Mutational analysis of a minibinder against a DUF4426 protein

The starting design was a three-helix minibinder of 68 residues, modelled against a DUF4426 domain-containing protein from Pseudomonadota. Its third helix lay across the target's strands, with the other two adding contacts at the margins. All structures and outcomes were computed, and none was measured in the laboratory.

Target sequence: MHNAINACIKTFFILAISLGSVNTFAENSQEFGDYVIHYNAFRSDTISTEVAKQYGLTRANNRVLINIAVLKKVLNTTGKPTSSVITGHASNLTGQLKQLEFKEIKEGTAIYYLADTKISDGEFLKFNIKIIPEGETRAARLKFDKRFFTY

Starting design: EPKKLTDKEKDKLLKKFFKAFKKRLKKYSPKESAEEAKAYLAEEMGDEEAEDFAQFLYILYIVHVGAQ

In silico complex, binder last:
Amino acid sequence: MHNAINACIKTFFILAISLGSVNTFAENSQEFGDYVIHYNAFRSDTISTEVAKQYGLTRANNRVLINIAVLKKVLNTTGKPTSSVITGHASNLTGQLKQLEFKEIKEGTAIYYLADTKISDGEFLKFNIKIIPEGETRAARLKFDKRFFTY
Amino acid sequence: EPKKLTDKEKDKLLKKFFKAFKKRLKKYSPKESAEEAKAYLAEEMGDEEAEDFAQFLYILYIVHVGAQ
């Protein structure tokens, strides 16, 4: 176990920061039967150099990472990470398709997925992603959109 | 007032927050931790990047708690 993000995530600690104001945090998630699918998309230069190196990712202000986690509902927990078959694409307003290839990241029993794609400054992307949790025959459809800037 | 951070500054900030985030997980919910990280970061990198960082940490946290 040699990756920096694995080391950071496997341990827990307290961040003692005084909050000057109350902020809200919108959870990006979608329910699918016994599962909750968590997702976000962000510029790849958001992650550390060590994480990018560990997972063979390119850090750049003109690349976006798509992160997906599939968690089977378990009462009084955040849910159990579940392997899935994930496929999909992003399209821009001109109809250009960008195929997404998701890489499965396993860190012990933690499981999540990363894909990346190039962007242009100001590009509006519509994501259409199909997710089949392990052991299921039906697919969830995850659709969301986001505008990205390279500056 | 937000300012644009270099890639090196973002790397250091992310490492700092992963370390600090681990300390918070025993006492605070994932959402509370993400909200605090977002608020702190918005002064350093702007609202959109702060949101992105907070969402990244949130997903990483919940999958590792769920792995237990």
């Amino acid at each position: 176990m040699h990756n920096a993000i694995n080391a950071c995530i496997k341990t827990f600690f307290i961040l003692a920061i005084s909050l000057g104001s109350v902020n809200t945090f919108a959870e990006n998630s979608q329910e699918f039967g016994d599962y909750v699918i968590h997702y976000n998309a962000f510029r790849s230069d958001t992650i550390s150099t060590e994480v990018a190196k560990q997972y063979g990712l390119t850090r750049a202000n003109n690349r976006v990472l798509i992160n997906i986690a599939v968690l089977k509902k378990v009462l009084n927990t955040t849910g159990k990470p579940t392997s899935s078959v994930i496929t999909g694409h992003a399209s821009n307003l001109t109809g250009q398709l960008k195929q997404l290839e998701f890489k499965e990241i396993k860190e012990g029993t933690a499981i999540y997925y990363l894909a990346d794609t190039k962007i242009s400054d100001g590009e509006f992307l519509k994501f259409n992603i199909k997710i089949i949790p392990e052991g299921e025959t039906r697919a969830a459809r995850l659709k969301f959109d986001k505008r990205f800037f390279t500056y | 007032e937000p300012k644009k951070l270099t890639d090196k500054e973002k790397d250091k900030l992310l490492k700092k927050f992963f370390k600090a985030f681990k300390k918070r997980l025993k006492k605070y919910s994932p959402k509370e931790s993400a909200e605090e990280a977002k608020a702190y970061l918005a002064e350093e990198m702007g609202d959109e990047e702060a949101e992105d960082f907070a969402q990244f940490l949130y997903i990483l946290y919940i999958v590792h708690v769920g792995a237990q």

In binder helix 1, Lys10, Asp11 and Leu14 met the target stretch from Asp45 to Thr49, while helix 2 rested against target Thr24 and Phe25. Helix 3 ran from a salt bridge with target Lys146 to backbone hydrogen bonds with target Thr78 and Thr109. Each variant was made from, and compared with, the best design so far, termed the current lead. All mutations were in the binder.

1. The first variant carried isoleucine in place of both Phe21 and Glu48, methionine in place of Phe56 and leucine in place of Tyr58. The first two positions had made little or no contact, but Phe56 had lain against target Phe42 and Ile47, and Tyr58 had touched target Phe25 and hydrogen-bonded to Glu27. Relative to the starting design, the mutations greatly weakened the predicted association. No reliable placement emerged, so the loss of two interface rings was only a plausible cause.

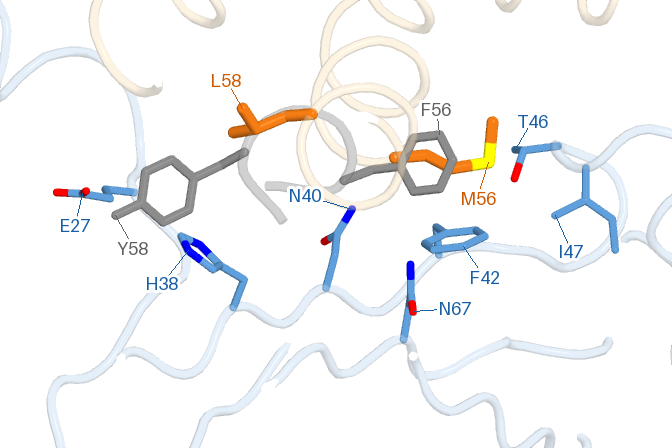
Methionine in place of Phe56 and leucine in place of Tyr58 near target Glu27, Phe42 and Ile47, with old side chains gray, new ones orange and target residues blue. Only one of the repeated predictions is pictured each time, with dashes for its possible hydrogen bonds; the text counts only contacts that most of the models share.

2. Next came leucine in place of Arg24, aspartate in place of Glu35, glycine in place of Lys38 and tyrosine in place of Phe56. Arg24 had grazed target Phe13, Glu35 and Lys38 had met the target loop around Thr24, and Phe56 had covered target Phe42 and Ile47. Computed scoring placed the variant below the current lead. Tyr56 kept those partners, but the binder shifted, Gly38 lacked the hydrogen bond to target Thr24, and Tyr58 left target Phe25 and Glu27. A looser hold on that loop may have been responsible.

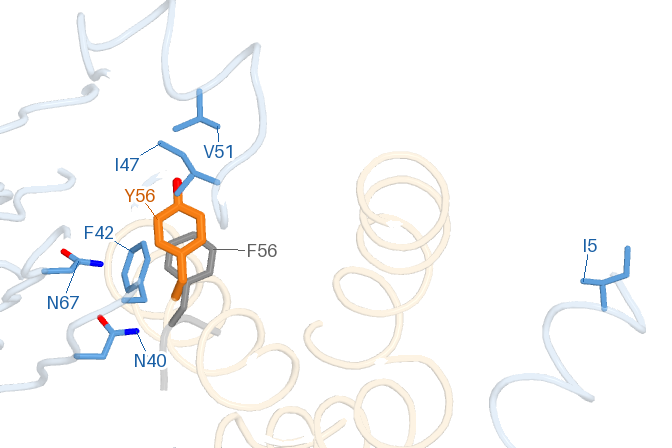
Tyrosine in place of Phe56 beside target Phe42 and Ile47.

3. Helix 1 received leucine in place of Asp11, tryptophan in place of both Phe18 and Phe21, and isoleucine in place of Lys22. Only Asp11 had made steady contact, touching target Ser48 and hydrogen-bonding to Thr49. The set appeared to impair modelled binding. In a shifted pose, Leu11 lay against target Arg59; its side chain could not form the former hydrogen bonds, which probably contributed.

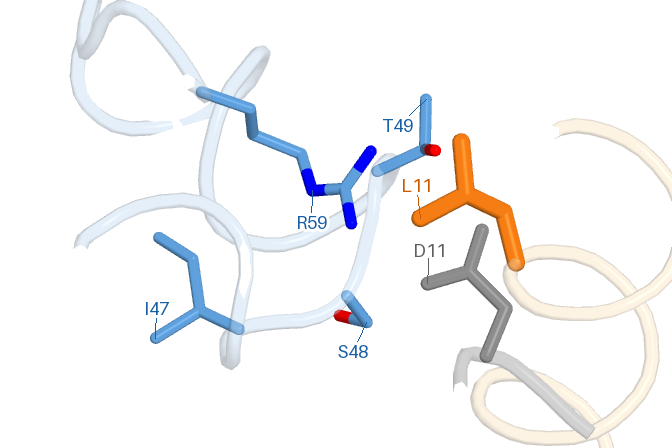
Leucine in place of Asp11 near target Ser48, Thr49 and Arg59.

4. Leucine in place of Ala20 and methionine in place of Arg24 altered two helix 1 residues that had only brushed target Phe13. The predicted consequence for complex formation was negligible. Neither new side chain found a lasting partner, suggesting that both lay outside the working interface.

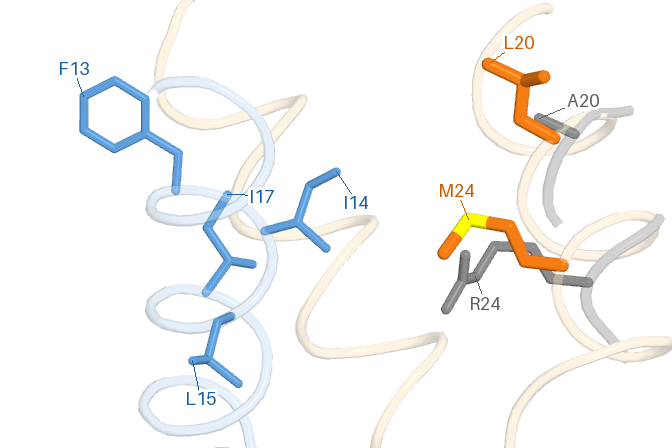
Methionine in place of Arg24 and leucine in place of Ala20, with target Phe13 and Ile14.

5. Methionine in place of Phe18 changed a helix 1 residue without stable target contacts. Relative to the current lead, it left the predicted association essentially unaltered. Met18 was likewise unengaged, and a new backbone hydrogen bond from binder Asp52 to target Asn40 brought no evident benefit.

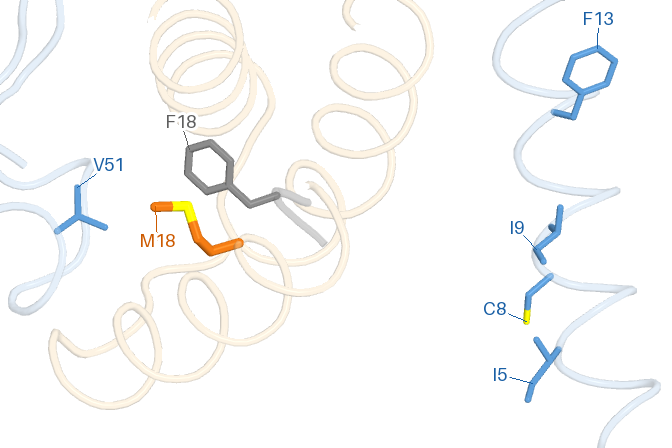
Methionine in place of Phe18, with target Ile9, Phe13 and Val51.

6. This variant had leucine in place of Asp7, which had sat near the like-charged target Asp45, and alanine in place of Gly66, whose backbone had hydrogen-bonded to target Thr78. The prediction ranked it above the current lead, and both mutations were kept. The binder shifted, and Ala66, near the end of helix 3, nestled against target Leu71, Thr78 and Pro81, while Leu7 had no steady partner. Relieved repulsion, the added methyl group or both may have outweighed the backbone hydrogen bonds lost at target Thr78.

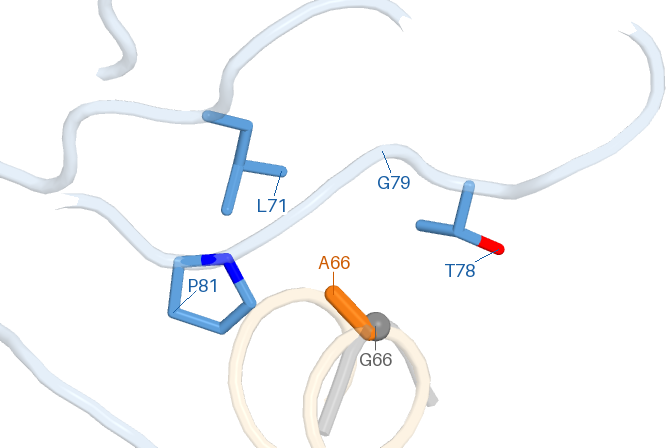
Alanine in place of Gly66 among target Leu71, Thr78 and Pro81.

7. Glycine in place of Lys12 and lysine in place of Arg24 affected helix 1 positions with, respectively, no steady contact and a marginal one with target Phe13. The pair appeared to have no effect on predicted binding. Neither new residue engaged the target. Elsewhere, binder Lys4 reached target Tyr151, Leu7 met target Arg59, Glu49 approached target Asp45, and Phe18 drew away from target Val51.

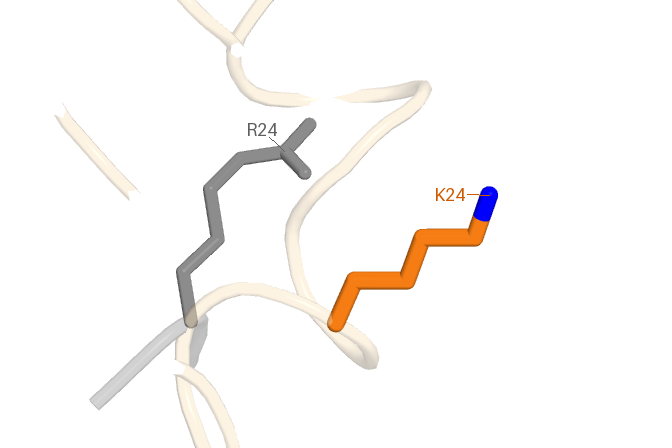
Lysine in place of Arg24, with the earlier binder superposed on the new pose.

8. Arginine in place of Lys31 accompanied valine in place of Gln55. Lys31 had only skimmed the target, whereas Gln55, in helix 3, had contacted target Phe25 and Asn40 and hydrogen-bonded to the backbone of Ala26. The computed consequence for complex formation was a large loss. Arg31 remained peripheral. Val55 kept the packing without the hydrogen bond, and binder Tyr58 lost target Glu27, suggesting that the site needed glutamine's reach and amide.

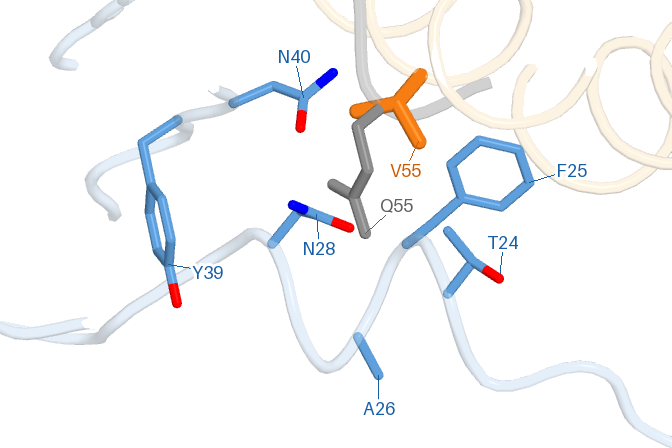
Valine in place of Gln55 near target Phe25, Ala26 and Asn40.

9. Lysine in place of Tyr61 altered a helix 3 residue with no persistent target contact. Relative to the current lead, it strengthened the predicted association and was carried forward. Lys61 had no steady partner either, and the changes elsewhere matched those of the neutral seventh variant, so the contacts did not explain the gain.

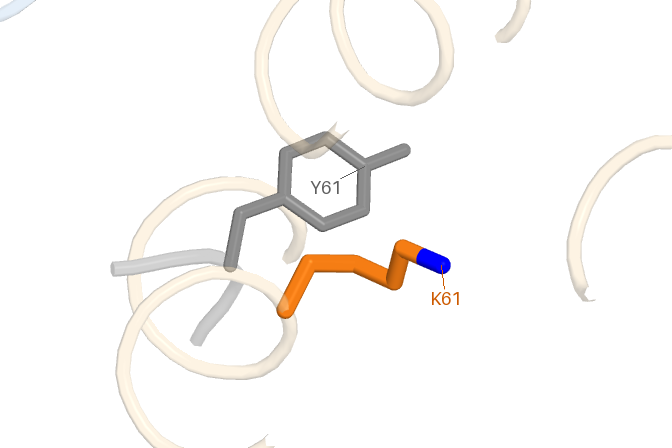
Lysine in place of Tyr61, with no target residue near enough to be shown.

10. This variant combined tyrosine in place of Leu14, lysine in place of Arg24, phenylalanine in place of Leu60 and glutamate in place of Val65. Arg24 had been unengaged; the others had touched target Ser48, Tyr112 and Thr78, respectively. Computed scoring put it above the current lead, and all four mutations were retained. Tyr14 added a hydrogen bond to the backbone of target Thr46, Phe60 rested on target Tyr112, and Glu65 hydrogen-bonded to target Thr78. The polar bonds or the aromatic pairing may have helped, but their contributions were not separated.

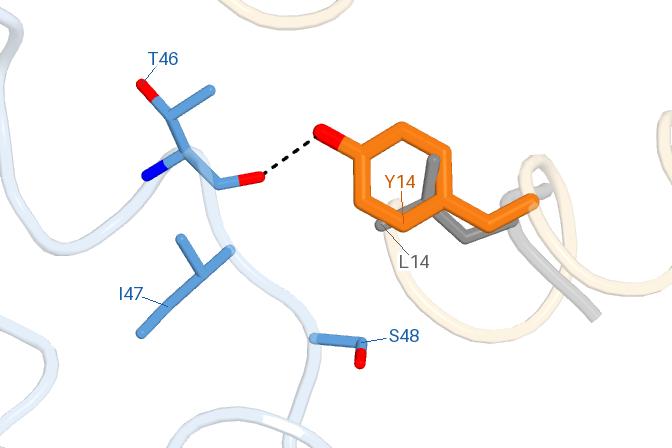
Tyrosine in place of Leu14 beside target Thr46, Ile47 and Ser48.

11. The next mutations were glycine in place of Lys10, lysine in place of Glu49, methionine in place of Phe60 and glutamine in place of Glu65. Lys10 had formed a salt bridge and a hydrogen bond with target Asp45, near which Glu49 also lay; Phe60 and Glu65 had met target Tyr112 and Thr78. Together they appeared to impair modelled binding. Met60 and Gln65 preserved their contacts, but Gly10 lost its own, and Lys49 neared the like-charged target Arg43. Poorer charge pairing was a likely cause.

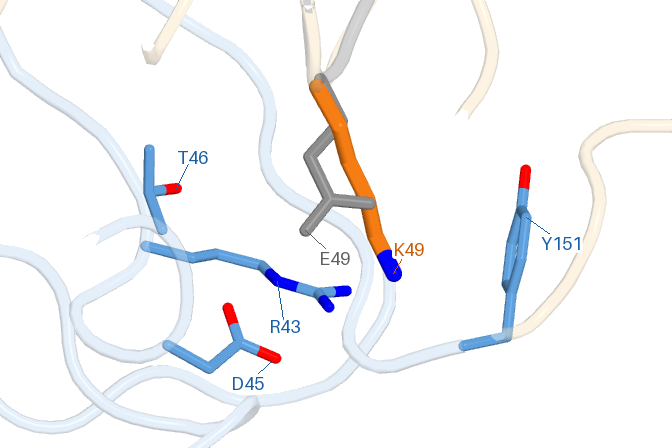
Lysine in place of Glu49 near target Arg43 and Asp45.

12. Arginine in place of Glu65 reversed the charge of a residue hydrogen-bonded to target Thr78. For predicted complex formation, this made no appreciable difference. Arg65 still leaned on that threonine without the hydrogen bond, implying that neither the bond nor the negative charge was essential.

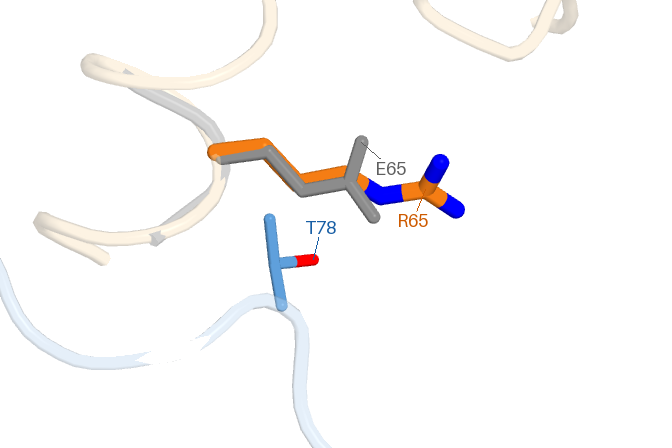
Arginine in place of Glu65 beside target Thr78.

13. Threonine in place of Asp52 was paired with leucine in place of Glu65. Asp52 had touched target Phe42 and formed a salt bridge with Lys146, while Glu65 had bonded to target Thr78. Relative to the current lead, the pair weakened the predicted association. Thr52 contacted target Phe42 and Thr46, and Leu65 stayed against target Thr78. Since position 65 had tolerated losing its hydrogen bond, the missing salt bridge was the likelier explanation.

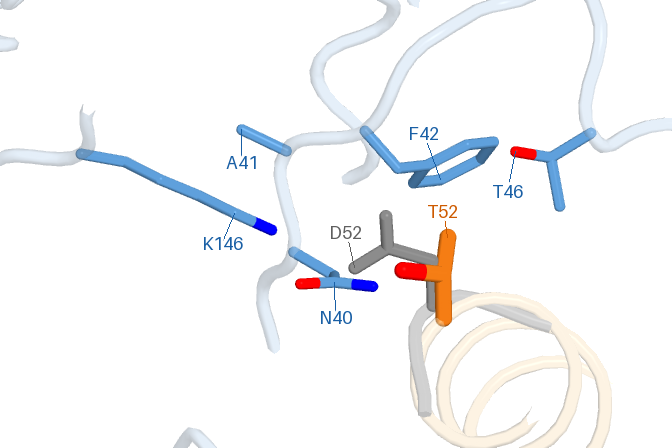
Threonine in place of Asp52 near target Phe42, Thr46 and Lys146.

14. Tyrosine in place of Asp11 came with valine in place of Gln55. Asp11 had hydrogen-bonded to target Thr49 and by now also paired with target Arg59; Gln55 had bonded to the backbone of target Ala26. The prediction placed the variant far below the current lead. Tyr11 merely rested on target Thr49, and Val55 on target Asn28 and Asn40, while binder Lys10 and Lys38 also lost hydrogen bonds. Packing apparently could not replace these polar links.

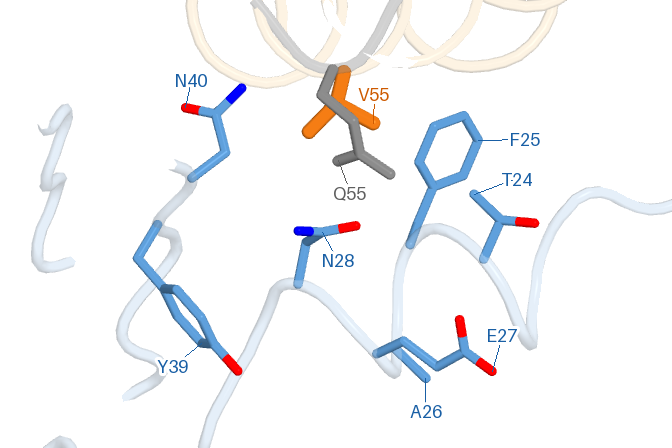
Valine in place of Gln55 among target Ala26, Asn28 and Asn40.

15. Leucine in place of Asp11, the partner of target Thr49 and Arg59, was combined with glycine in place of Val63, which had sat against target Ala110 and Tyr112. The mutations appeared to impair predicted binding severely. Both new residues made only glancing contact. Lost polar bonds, lost packing and glycine's tendency to loosen a helix could each have contributed.

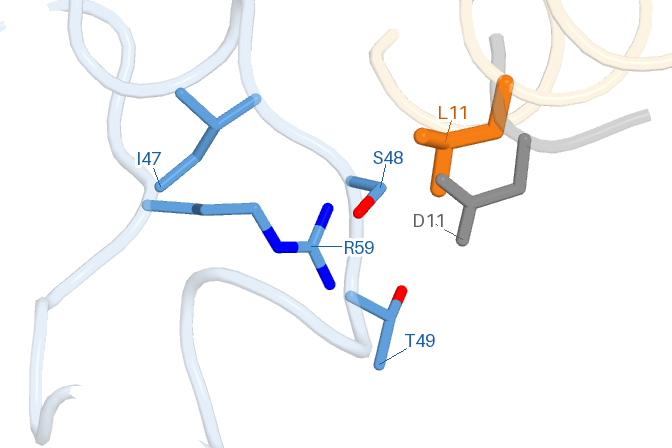
Leucine in place of Asp11, with target Ile47, Thr49 and Arg59.

16. This variant carried alanine in place of Asp11, lysine in place of Asp52, methionine in place of His64 and isoleucine in place of Ala67. The aspartates had paired with target Arg59 and Lys146, His64 had hydrogen-bonded to target Glu107 and Tyr112, and Ala67 had fitted against target Thr109 and Ala110. The predicted consequence for complex formation was a large loss. The binder could not be placed with confidence, leaving no contacts to interpret, although removing both salt bridges plausibly played a part.

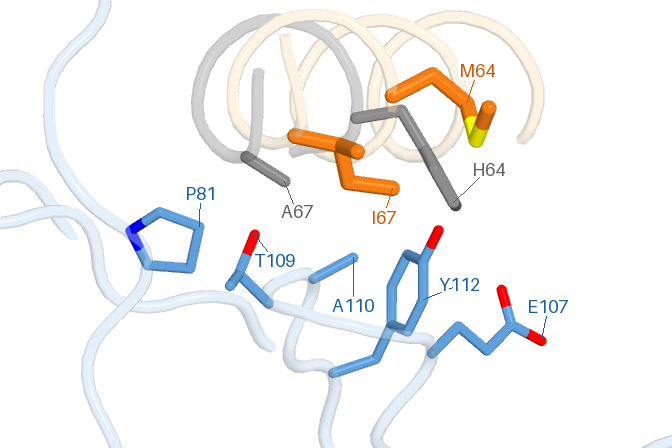
Isoleucine in place of Ala67 and methionine in place of His64, superposed on the earlier pose near target Glu107, Thr109 and Tyr112.

The best design overall was the tenth variant, which also carried the mutations of the sixth and ninth. It had a confidently modelled interface and ranked far above the start in predicted binding.

Final design: EPKKLTLKEKDKLYKKFFKAFKKKLKKYSPKESAEEAKAYLAEEMGDEEAEDFAQFLYIFKIVHEAAQ

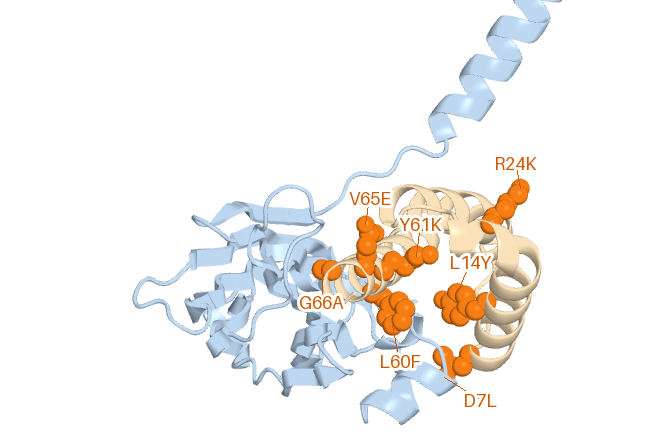
The final complex, with the target pale blue, the binder pale orange and side chains differing from the start as orange spheres.

The predictions favored a helix 3 that combined nonpolar packing with specific polar links. Aromatic side chains at binder positions 56, 58 and 60 met target Phe42, Phe25 and Tyr112, respectively, supported by aliphatic Ile59, Ile62 and Val63 and small alanines at 66 and 67. The polar links came from an acid at 52 facing target Lys146, glutamine at 55 reaching the backbone of target Ala26, and histidine at 64 beside target Glu107. In helix 1, the favored pattern was lysine at 10 opposite target Asp45, aspartate at 11 for target Thr49 and Arg59, tyrosine at 14 and an uncharged residue at 7. Lysine at 61 was favored for reasons that remained unclear, while positions 12, 18, 20, 24 and 65 each tolerated a substitution.

The predictions disfavored variants that removed the polar groups of binder Lys10, Asp11, Asp52 or Gln55, put glycine at contacting positions, or pulled Tyr58 away from target Glu27. Because most mutations were made in combination, these preferences remained inferences, best supported at Asp11 and Gln55, where every replacement accompanied a predicted loss.